Biochemist: The target is a response regulator from Leptospira levettii: MIPEENRFVIQKNSSNQRKNKTILVVDDNELNLKVAFQFIRKCGFECQLASNGKEALQIVSKEKISLVLMDLQMPDWDGFVTTEKIRASGIFTPIIALTADVSIDVSNHVKRSGFLDIIHKPFLPEDLVNKIELYAE

The starting minibinder is: PSEELRLIRIQIKRYERVIEVFEDMIKNMDDDDDDDDDDGDDEDIFEWFKEYLKQQKKEFEELKSVKEVLIREESQ

Predicted starting complex, target first:
């Protein structure tokens, strides 16, 4: 390829790096999903949604996911169970816990589970984007 | 107990900040009288943000109730 075309692609990749990354948000609350989707899309990332842990496992098994934002408090498979299932399947996609629970017990559980970090709810768009930029592969 | 109360106070401040920011954001959308963004998708997003703010305010009130119970228990 001609060098000038490579320079243009490099500039486009730099400005389009976010569009090549898909963020999966897992939360059983439809409104939380909709709001997170808007934040993530407006920041230029692709976004997929799961309303439960089984759906989340199916998505990470079949799609290229750069980061999972995993709500901890869900019926049936909570975020801990869901993360365990994902890891047991040999999938090591980065996972960040989402929770409104600030207890030390939850914080310690997150630290010894398969999570890279934690975002406390409620959050602002910049809180979300900062973690995505830090951890998304 | 006092660590639990400290953490809950931090969570309350998080709610206060998020509620304040969302209230300002929603108010600015109304104050601008910007009807050119009212093409279905934008109105749905605006309504979702208002409903989300309502949800956060409800959770915030519940948390404040938990804090008051803890303050009463720790003062005994």
């Amino acid at each position: 390829m001609i060098p000038e075309e490579n320079r243009f692609v490099i500039q486009k990749n730099s400005s389009n790096q976010r569009k090549n990354k898909t963020i999966l948000v897992v939360d059983d609350n439809e409104l939380n999903l909709k709001v997170a989707f808007q934040f993530i899309r407006k920041c230029g990332f692709e976004c997929q949604l799961a309303s439960n842990g089984k759906e989340a496992l199916q998505i990470v098994s079949k799609e290229k996911i750069s980061l999972v934002l995993m709500d901890l408090q869900m019926p049936d498979w909570d975020g801990f169970v869901t993360t365990e299932k994902i890891r047991a399947s040999g999938i090591f996609t980065p996972i960040i816990a989402l929770t409104a629970d600030v207890s030390i017990d939850v914080s310690n559980h997150v630290k010894r589970s398969g999570f890279l970090d934690i975002i406390h709810k409620p959050f602002l768009p910049e809180d979300l984007v900062n973690k995505i930029e830090l951890y998304a592969e | 107990p006092s660590e639990e109360l400290r953490l809950i106070r931090i969570q309350i401040k998080r709610y206060e900040r998020v509620i304040e920011v969302f209230e300002d954001m929603i108010k600015n959308m109304d104050d601008d009288d910007d009807d050119d963004d009212d093409d279905g998708d934008d109105e749905d997003i605006f309504e979702w943000f208002k409903e989300y703010l309502k949800q956060q305010k409800k959770e915030f009130e519940e948390l404040k109730s938990v804090k008051e119970v803890l303050i009463r228990e720790e003062s005994q």

Structural biologist: All structures and outcomes here are model predictions, untested by experiment.

Biochemist: What do the binder edits L7Y, R17Q and E51A do?

Structural biologist: Predicted binding holds steady, so the starting design remains the current lead. Like leucine, Tyr7 lies against target Val102, and it adds a hydrogen bond to the backbone of target Ile104. Gln17 largely lets go of target Leu124, while Ala51 still reaches target Leu31. These shifts may cancel.

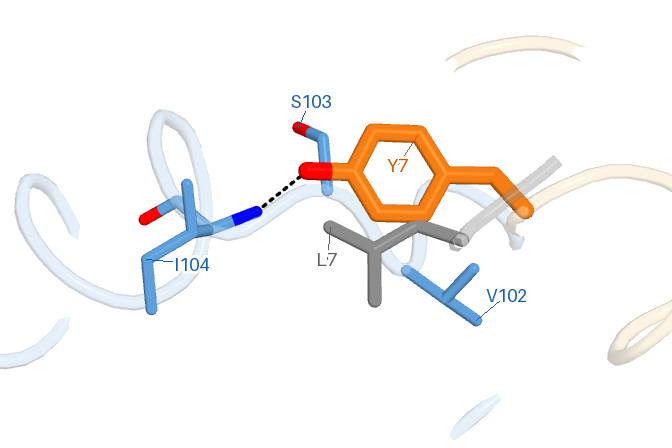
L7Y beside target Val102, Ser103 and Ile104, with the old side chain gray, the new one orange and target residues blue. Each close-up shows one of several predicted models, with close polar atoms joined by dashes; the text follows the consensus of the predictions, so the two can differ.

Biochemist: How about Y15W, R17G and F49M?

Structural biologist: They are predicted to weaken binding greatly, leaving no reliable placement. The original side chains cover target Pro122, Leu124 and the Val35, Gln38 and Phe39 patch, respectively. Glycine may also loosen the binder's first helix, but no single edit can be blamed.

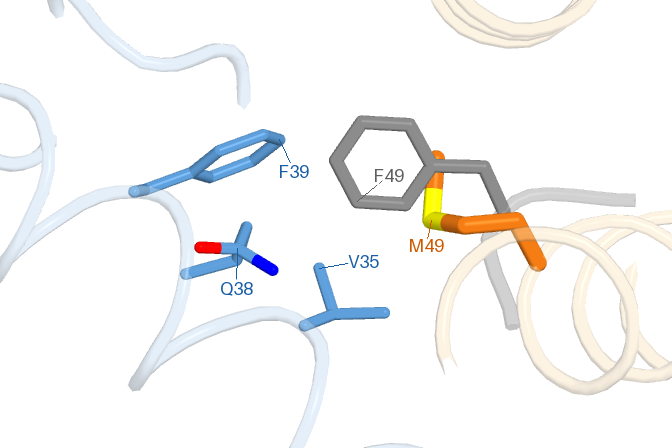
F49M with target Val35, Gln38 and Phe39.

Biochemist: And Q11V, I45S, E51H and Q55Y?

Structural biologist: Predicted binding is essentially unchanged, although the binder shifts. Val11 cannot make glutamine's hydrogen bonds to the backbone of target Ala100 and Lys121. Tyr55 trades hydrogen bonds with target Asn29 and Asn32 for contact with Leu31, which His51 mostly leaves. Ser45 still meets target Gln38. New nonpolar contacts may compensate.

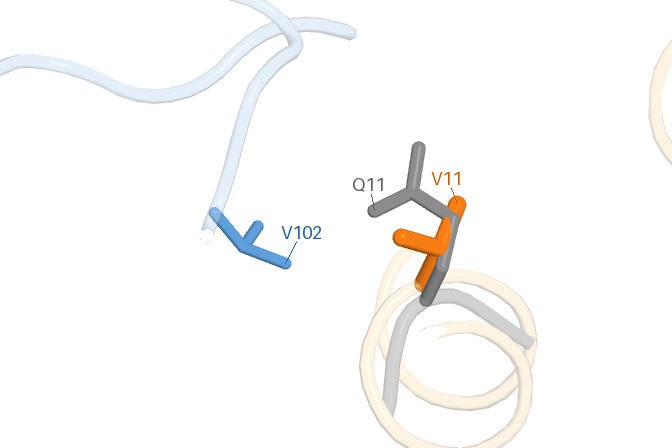
Q11V near target Val102, with the old binder overlaid on the new pose.

Biochemist: What follows from F22Q, W48M and Q55F?

Structural biologist: Neither gain nor loss is predicted. Gln22 withdraws from target Phe39 and Leu124, and Phe55 gives up both asparagine hydrogen bonds. Flexible Met48 keeps tryptophan's contacts with target Lys34 and Gln38 and adds Val35, while binder Arg17 gains a salt bridge to target Asp127.

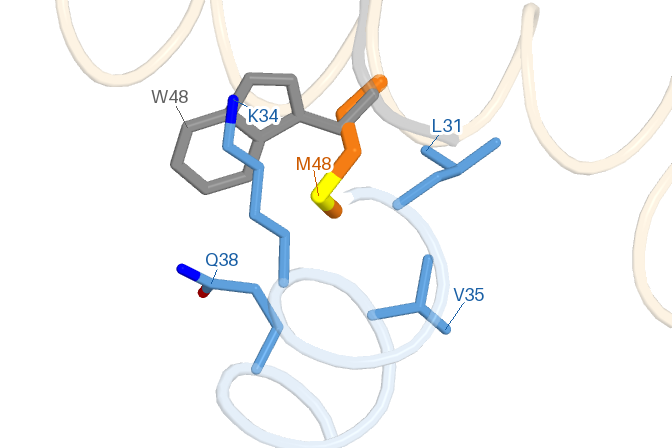
W48M among target Leu31, Lys34, Val35 and Gln38.

Biochemist: What about Y15P, Y52F and Q55L?

Structural biologist: That brings a large predicted loss. Pro15 still touches target Pro122, and Phe52 retains target Leu31 and Val35. Leu55 loses its hydrogen bonds, but that was tolerated before, so contacts explain little. Proline lacks a backbone amide hydrogen and may distort the first helix here.

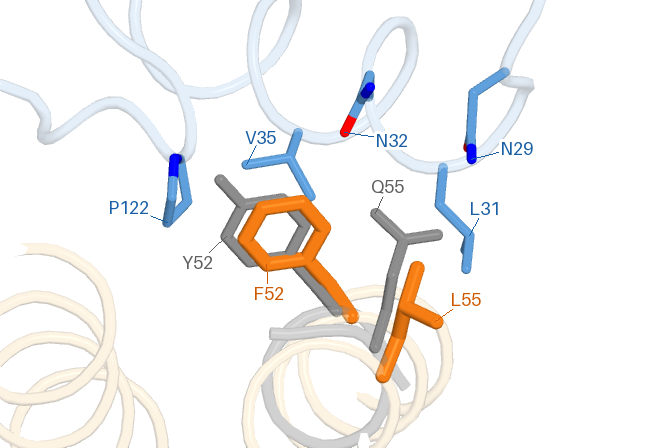
Y52F and Q55L near target Asn29, Leu31, Asn32 and Val35.

Biochemist: Suppose the edits are R17F, F49A, E51Q and Y52A.

Structural biologist: The predicted loss is severe, with no dependable pose. Two alanines replace the rings that cover target Leu31, Val35, Gln38 and Phe39, plausibly stripping the second helix of much of its nonpolar surface. The other two edits could contribute.

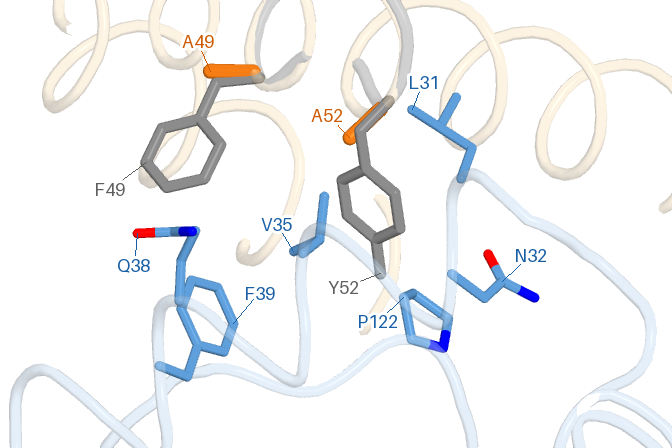
Y52A and F49A overlaid on the earlier pose, facing target Leu31, Val35, Gln38 and Phe39.

Biochemist: And L7M, F49H, Y52N and Q56H?

Structural biologist: Predicted binding stays level. His49 keeps a ring against target Phe39 and hydrogen-bonds to Gln38, while the smaller Asn52 retains target Val35 but loses Leu31. Met7 stays on target Val102, and His56 only grazes target Pro122. Neither original ring on this patch seems indispensable.

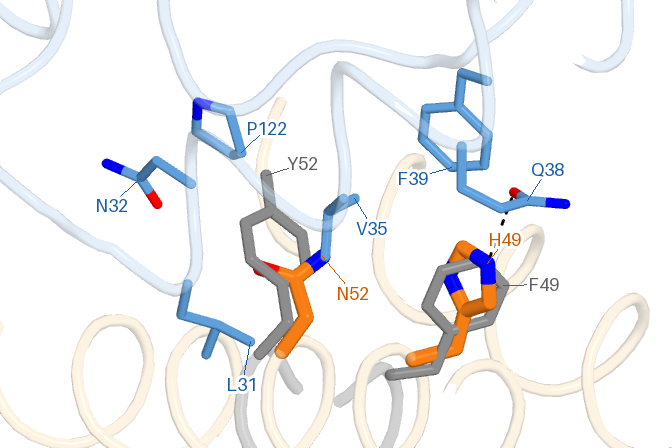
F49H and Y52N with target Leu31, Val35, Gln38 and Phe39.

Biochemist: How does a design with L7R, V21E and Y52Q fare?

Structural biologist: It is predicted to weaken binding sharply, and no trustworthy pose emerges. Charges replace the side chains lying on target Val102, Ile104 and Leu124. Burying charge against hydrocarbon is costly, a possible cause, though Gln52 also removes a ring.

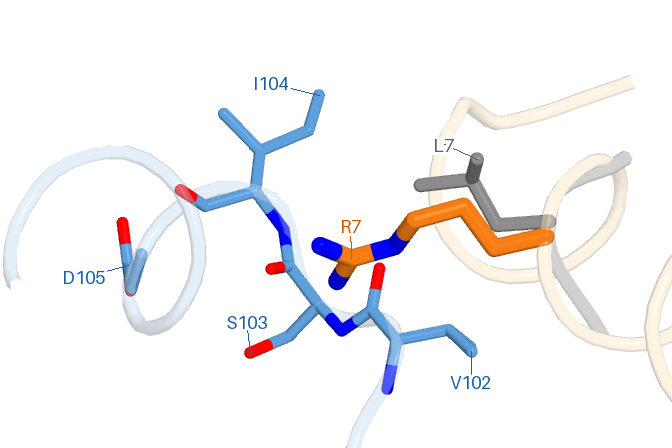
L7R overlaid on the earlier pose, near target Val102, Ser103, Ile104 and Asp105.

Biochemist: What happens with L7F, R14F, R17E and Y52H?

Structural biologist: There is a large predicted loss, and the binder's position becomes uncertain. The original arginines rest on target His120, Pro122 and Leu124, near acidic Glu126 and Asp127. Removing both positive charges and adding a negative one may be unfavorable there, although the two other edits confound this.

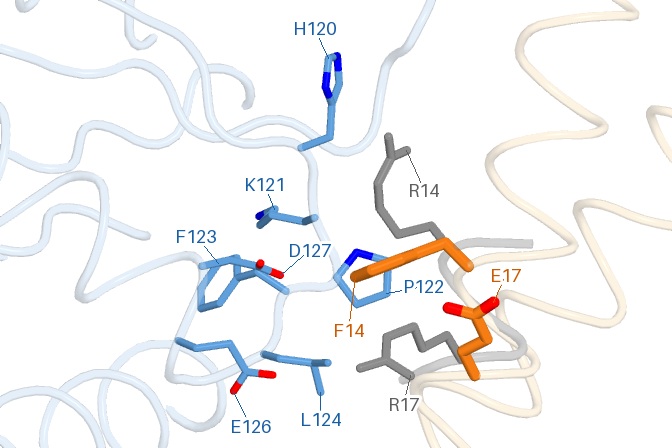
R14F and R17E overlaid on the earlier pose, beside target His120, Pro122, Leu124, Glu126 and Asp127.

Biochemist: What about V21F, M25L and W48L?

Structural biologist: They are predicted to strengthen binding, and this becomes the current lead. Valine reached only target Leu124, whereas the larger Phe21 also covers Pro125. Leu48 keeps target Lys34 and exchanges Gln38 for nonpolar Val35, while Leu25 just brushes target Arg7. Better hydrophobic fit may explain the gain, even though binder Arg17 and Phe22 ease off target Leu124.

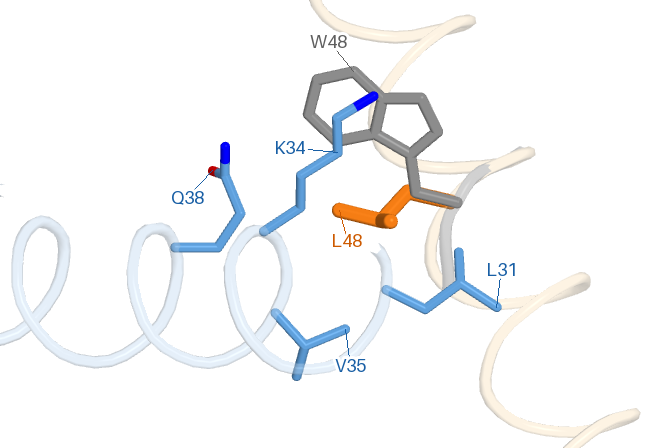
W48L near target Lys34, Val35 and Gln38, with the old binder overlaid on the new pose.

Biochemist: From that design, what do Q11N, E20M, I45F and F49M do?

Structural biologist: They leave predicted binding much the same. The shorter Asn11 loses the hydrogen bond to target Lys121, and Met20 makes no lasting contact. Phe45 spreads from target Gln38 onto Phe39 and Lys42, while Met49 retains target Val35 and Phe39. Methionine can therefore serve at 49, at least in this company.

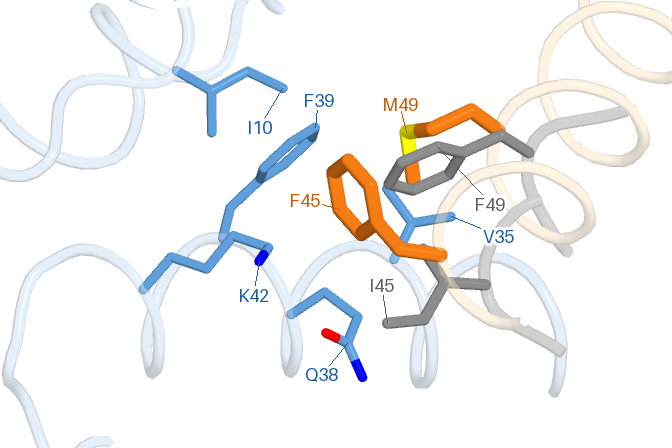
F49M and I45F against target Val35, Gln38, Phe39 and Lys42.

Biochemist: And Y15S, D32K, G40D and E51A?

Structural biologist: No real change is predicted. Ser15 mostly releases target Pro122, Ala51 keeps target Leu31, and binder positions 32 and 40 stay clear of the target. Since serine is tolerated, the earlier losses involving position 15 probably reflect more than a missing tyrosine.

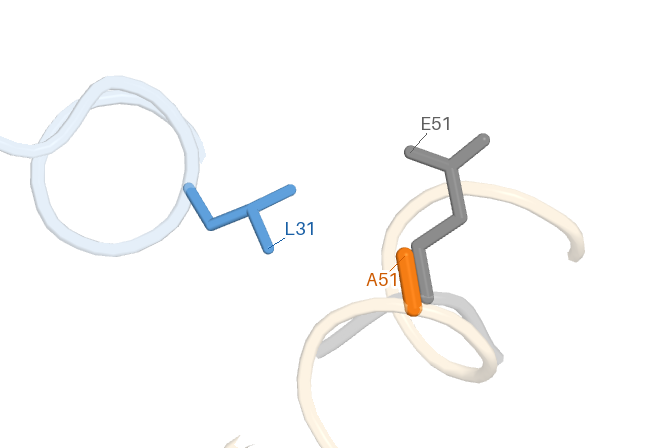
E51A beside target Leu31.

Biochemist: What comes of R14K, V18P and F22L?

Structural biologist: Predicted binding is comparable to the current lead's. Lys14 keeps the charge and target His120, trading Pro122 for Val102. Pro18 retains target Pro122 and Leu124 but loses Phe123, and Leu22 leaves target Phe39. Proline's tolerance within this helix is surprising, and the contacts do not explain it.

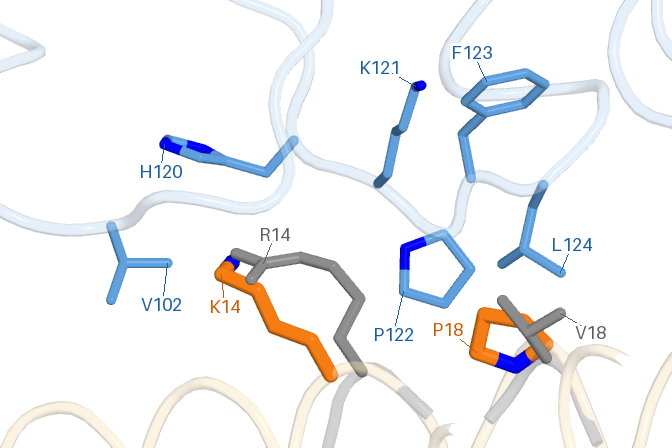
R14K and V18P with target Val102, His120, Pro122, Phe123 and Leu124.

Biochemist: How about R17F, D32F and Y52M?

Structural biologist: These are predicted to weaken binding. Met52 preserves contact with target Leu31 and Val35 and adds Asn32, while neither new phenylalanine steadily engages the target. The contacts offer no clear cause, though exposed rings or the loss of binder Arg17's charge might matter.

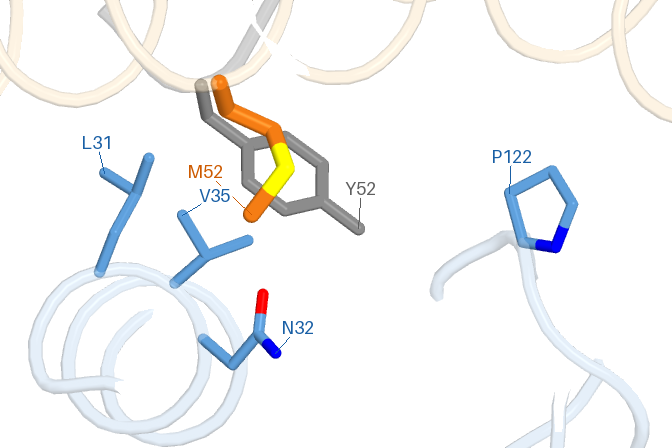
Y52M among target Leu31, Asn32, Val35 and Pro122.

Biochemist: And R17H, L48P and F49N?

Structural biologist: The result is a predicted loss. His17, like arginine, only skims target Leu124. Asn49 hydrogen-bonds to target Gln38 but abandons Val35 and Phe39, and Pro48 also loses target Val35. Uncovering that nonpolar patch probably costs more than the hydrogen bond returns, and proline may strain the second helix.

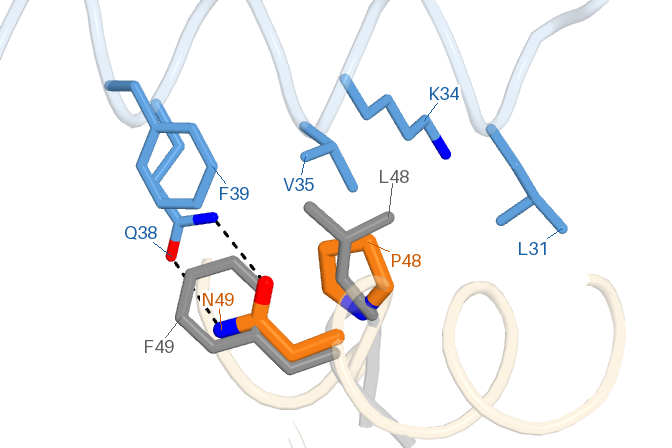
L48P and F49N facing target Lys34, Val35, Gln38 and Phe39.

Biochemist: What do Q11R, N28K, I45V and Q56L do?

Structural biologist: They give a predicted gain, and this design becomes the current lead. Arg11 moves the backbone hydrogen bond from target Lys121 to Ala100 and lays its long chain on Val102. Leu56 settles against target Pro122, which glutamine hardly reached. Lys28 makes no steady contact, and Val45 recedes from target Gln38. The added nonpolar contact at 11 and 56 plausibly helps, but neither is isolated.

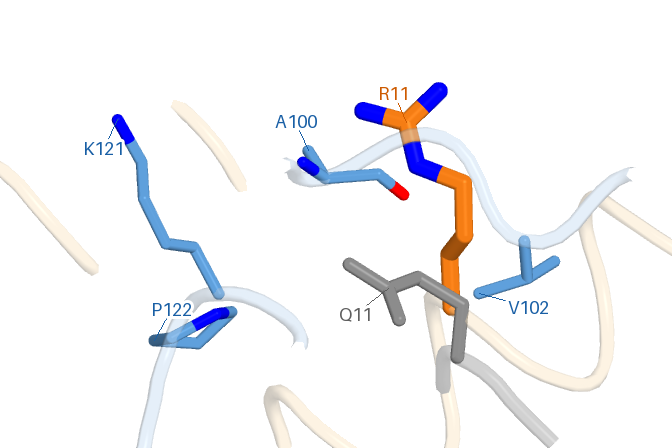
Q11R with target Ala100, Val102, Lys121 and Pro122.

Biochemist: On that background, what about G40D, V45I, E51A and L70A?

Structural biologist: Predicted binding hardly moves, so these edits are not kept. Ile45 restores contact with target Gln38, Ala51 still meets target Leu31, and binder positions 40 and 70 stay off the interface. The extra methyl at 45 seems to matter little.

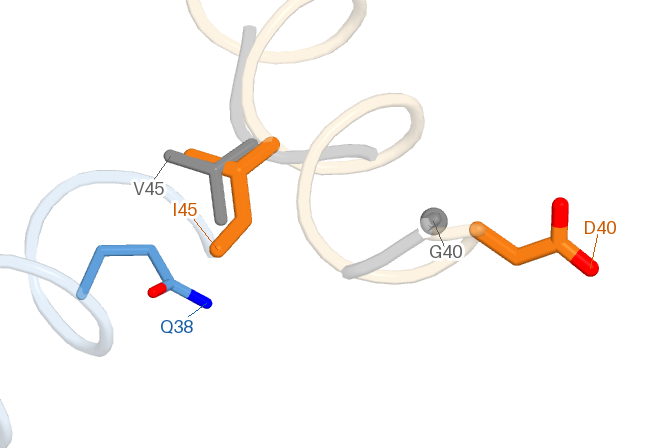
V45I and G40D, with target Gln38.

Biochemist: Which design is best overall, and what does this target want?

Structural biologist: The current lead, carrying Q11R, V21F, M25L, N28K, I45V, W48L and Q56L, is predicted to bind more strongly than the start, with a confidently modelled interface: PSEELRLIRIRIKRYERVIEFFEDLIKKMDDDDDDDDDDGDDEDVFELFKEYLKQLKKEFEELKSVKEVLIREESQ

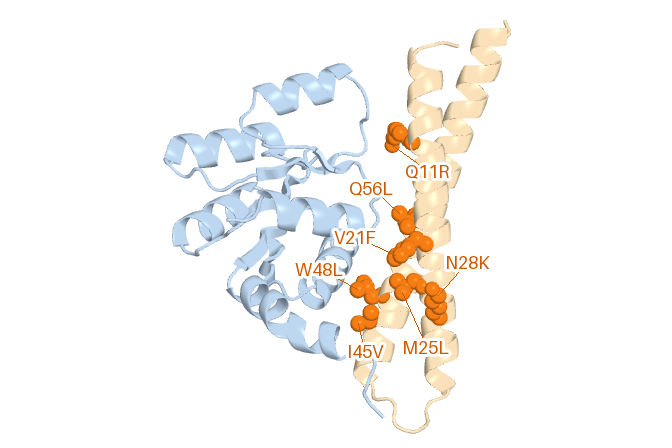
The final complex, target pale blue and binder pale orange, with side chains that differ from the start as orange spheres.

Structural biologist: The predictions favor two helices covering mostly nonpolar surface. On the first, they favor uncharged bulk at binder position 7 and arginine at 11 against target Val102, a positive side chain at 14 beside target His120, and a compact residue at 18 with phenylalanine at 21 over target Pro122 through Pro125.

On the second, they favor leucine at 48, a ring or methionine at 49 and tyrosine at 52 across target Leu31, Val35 and Phe39, plus leucine at 56 on target Pro122. Binder positions 22, 45, 51 and 55 appear more forgiving.

They disfavor stripping nonpolar cover from target Val35 and Phe39, adding charge at binder position 7 or 21, removing both arginines at 14 and 17, and placing proline at 15 or 48. Because every design combines edits, these preferences remain inferences.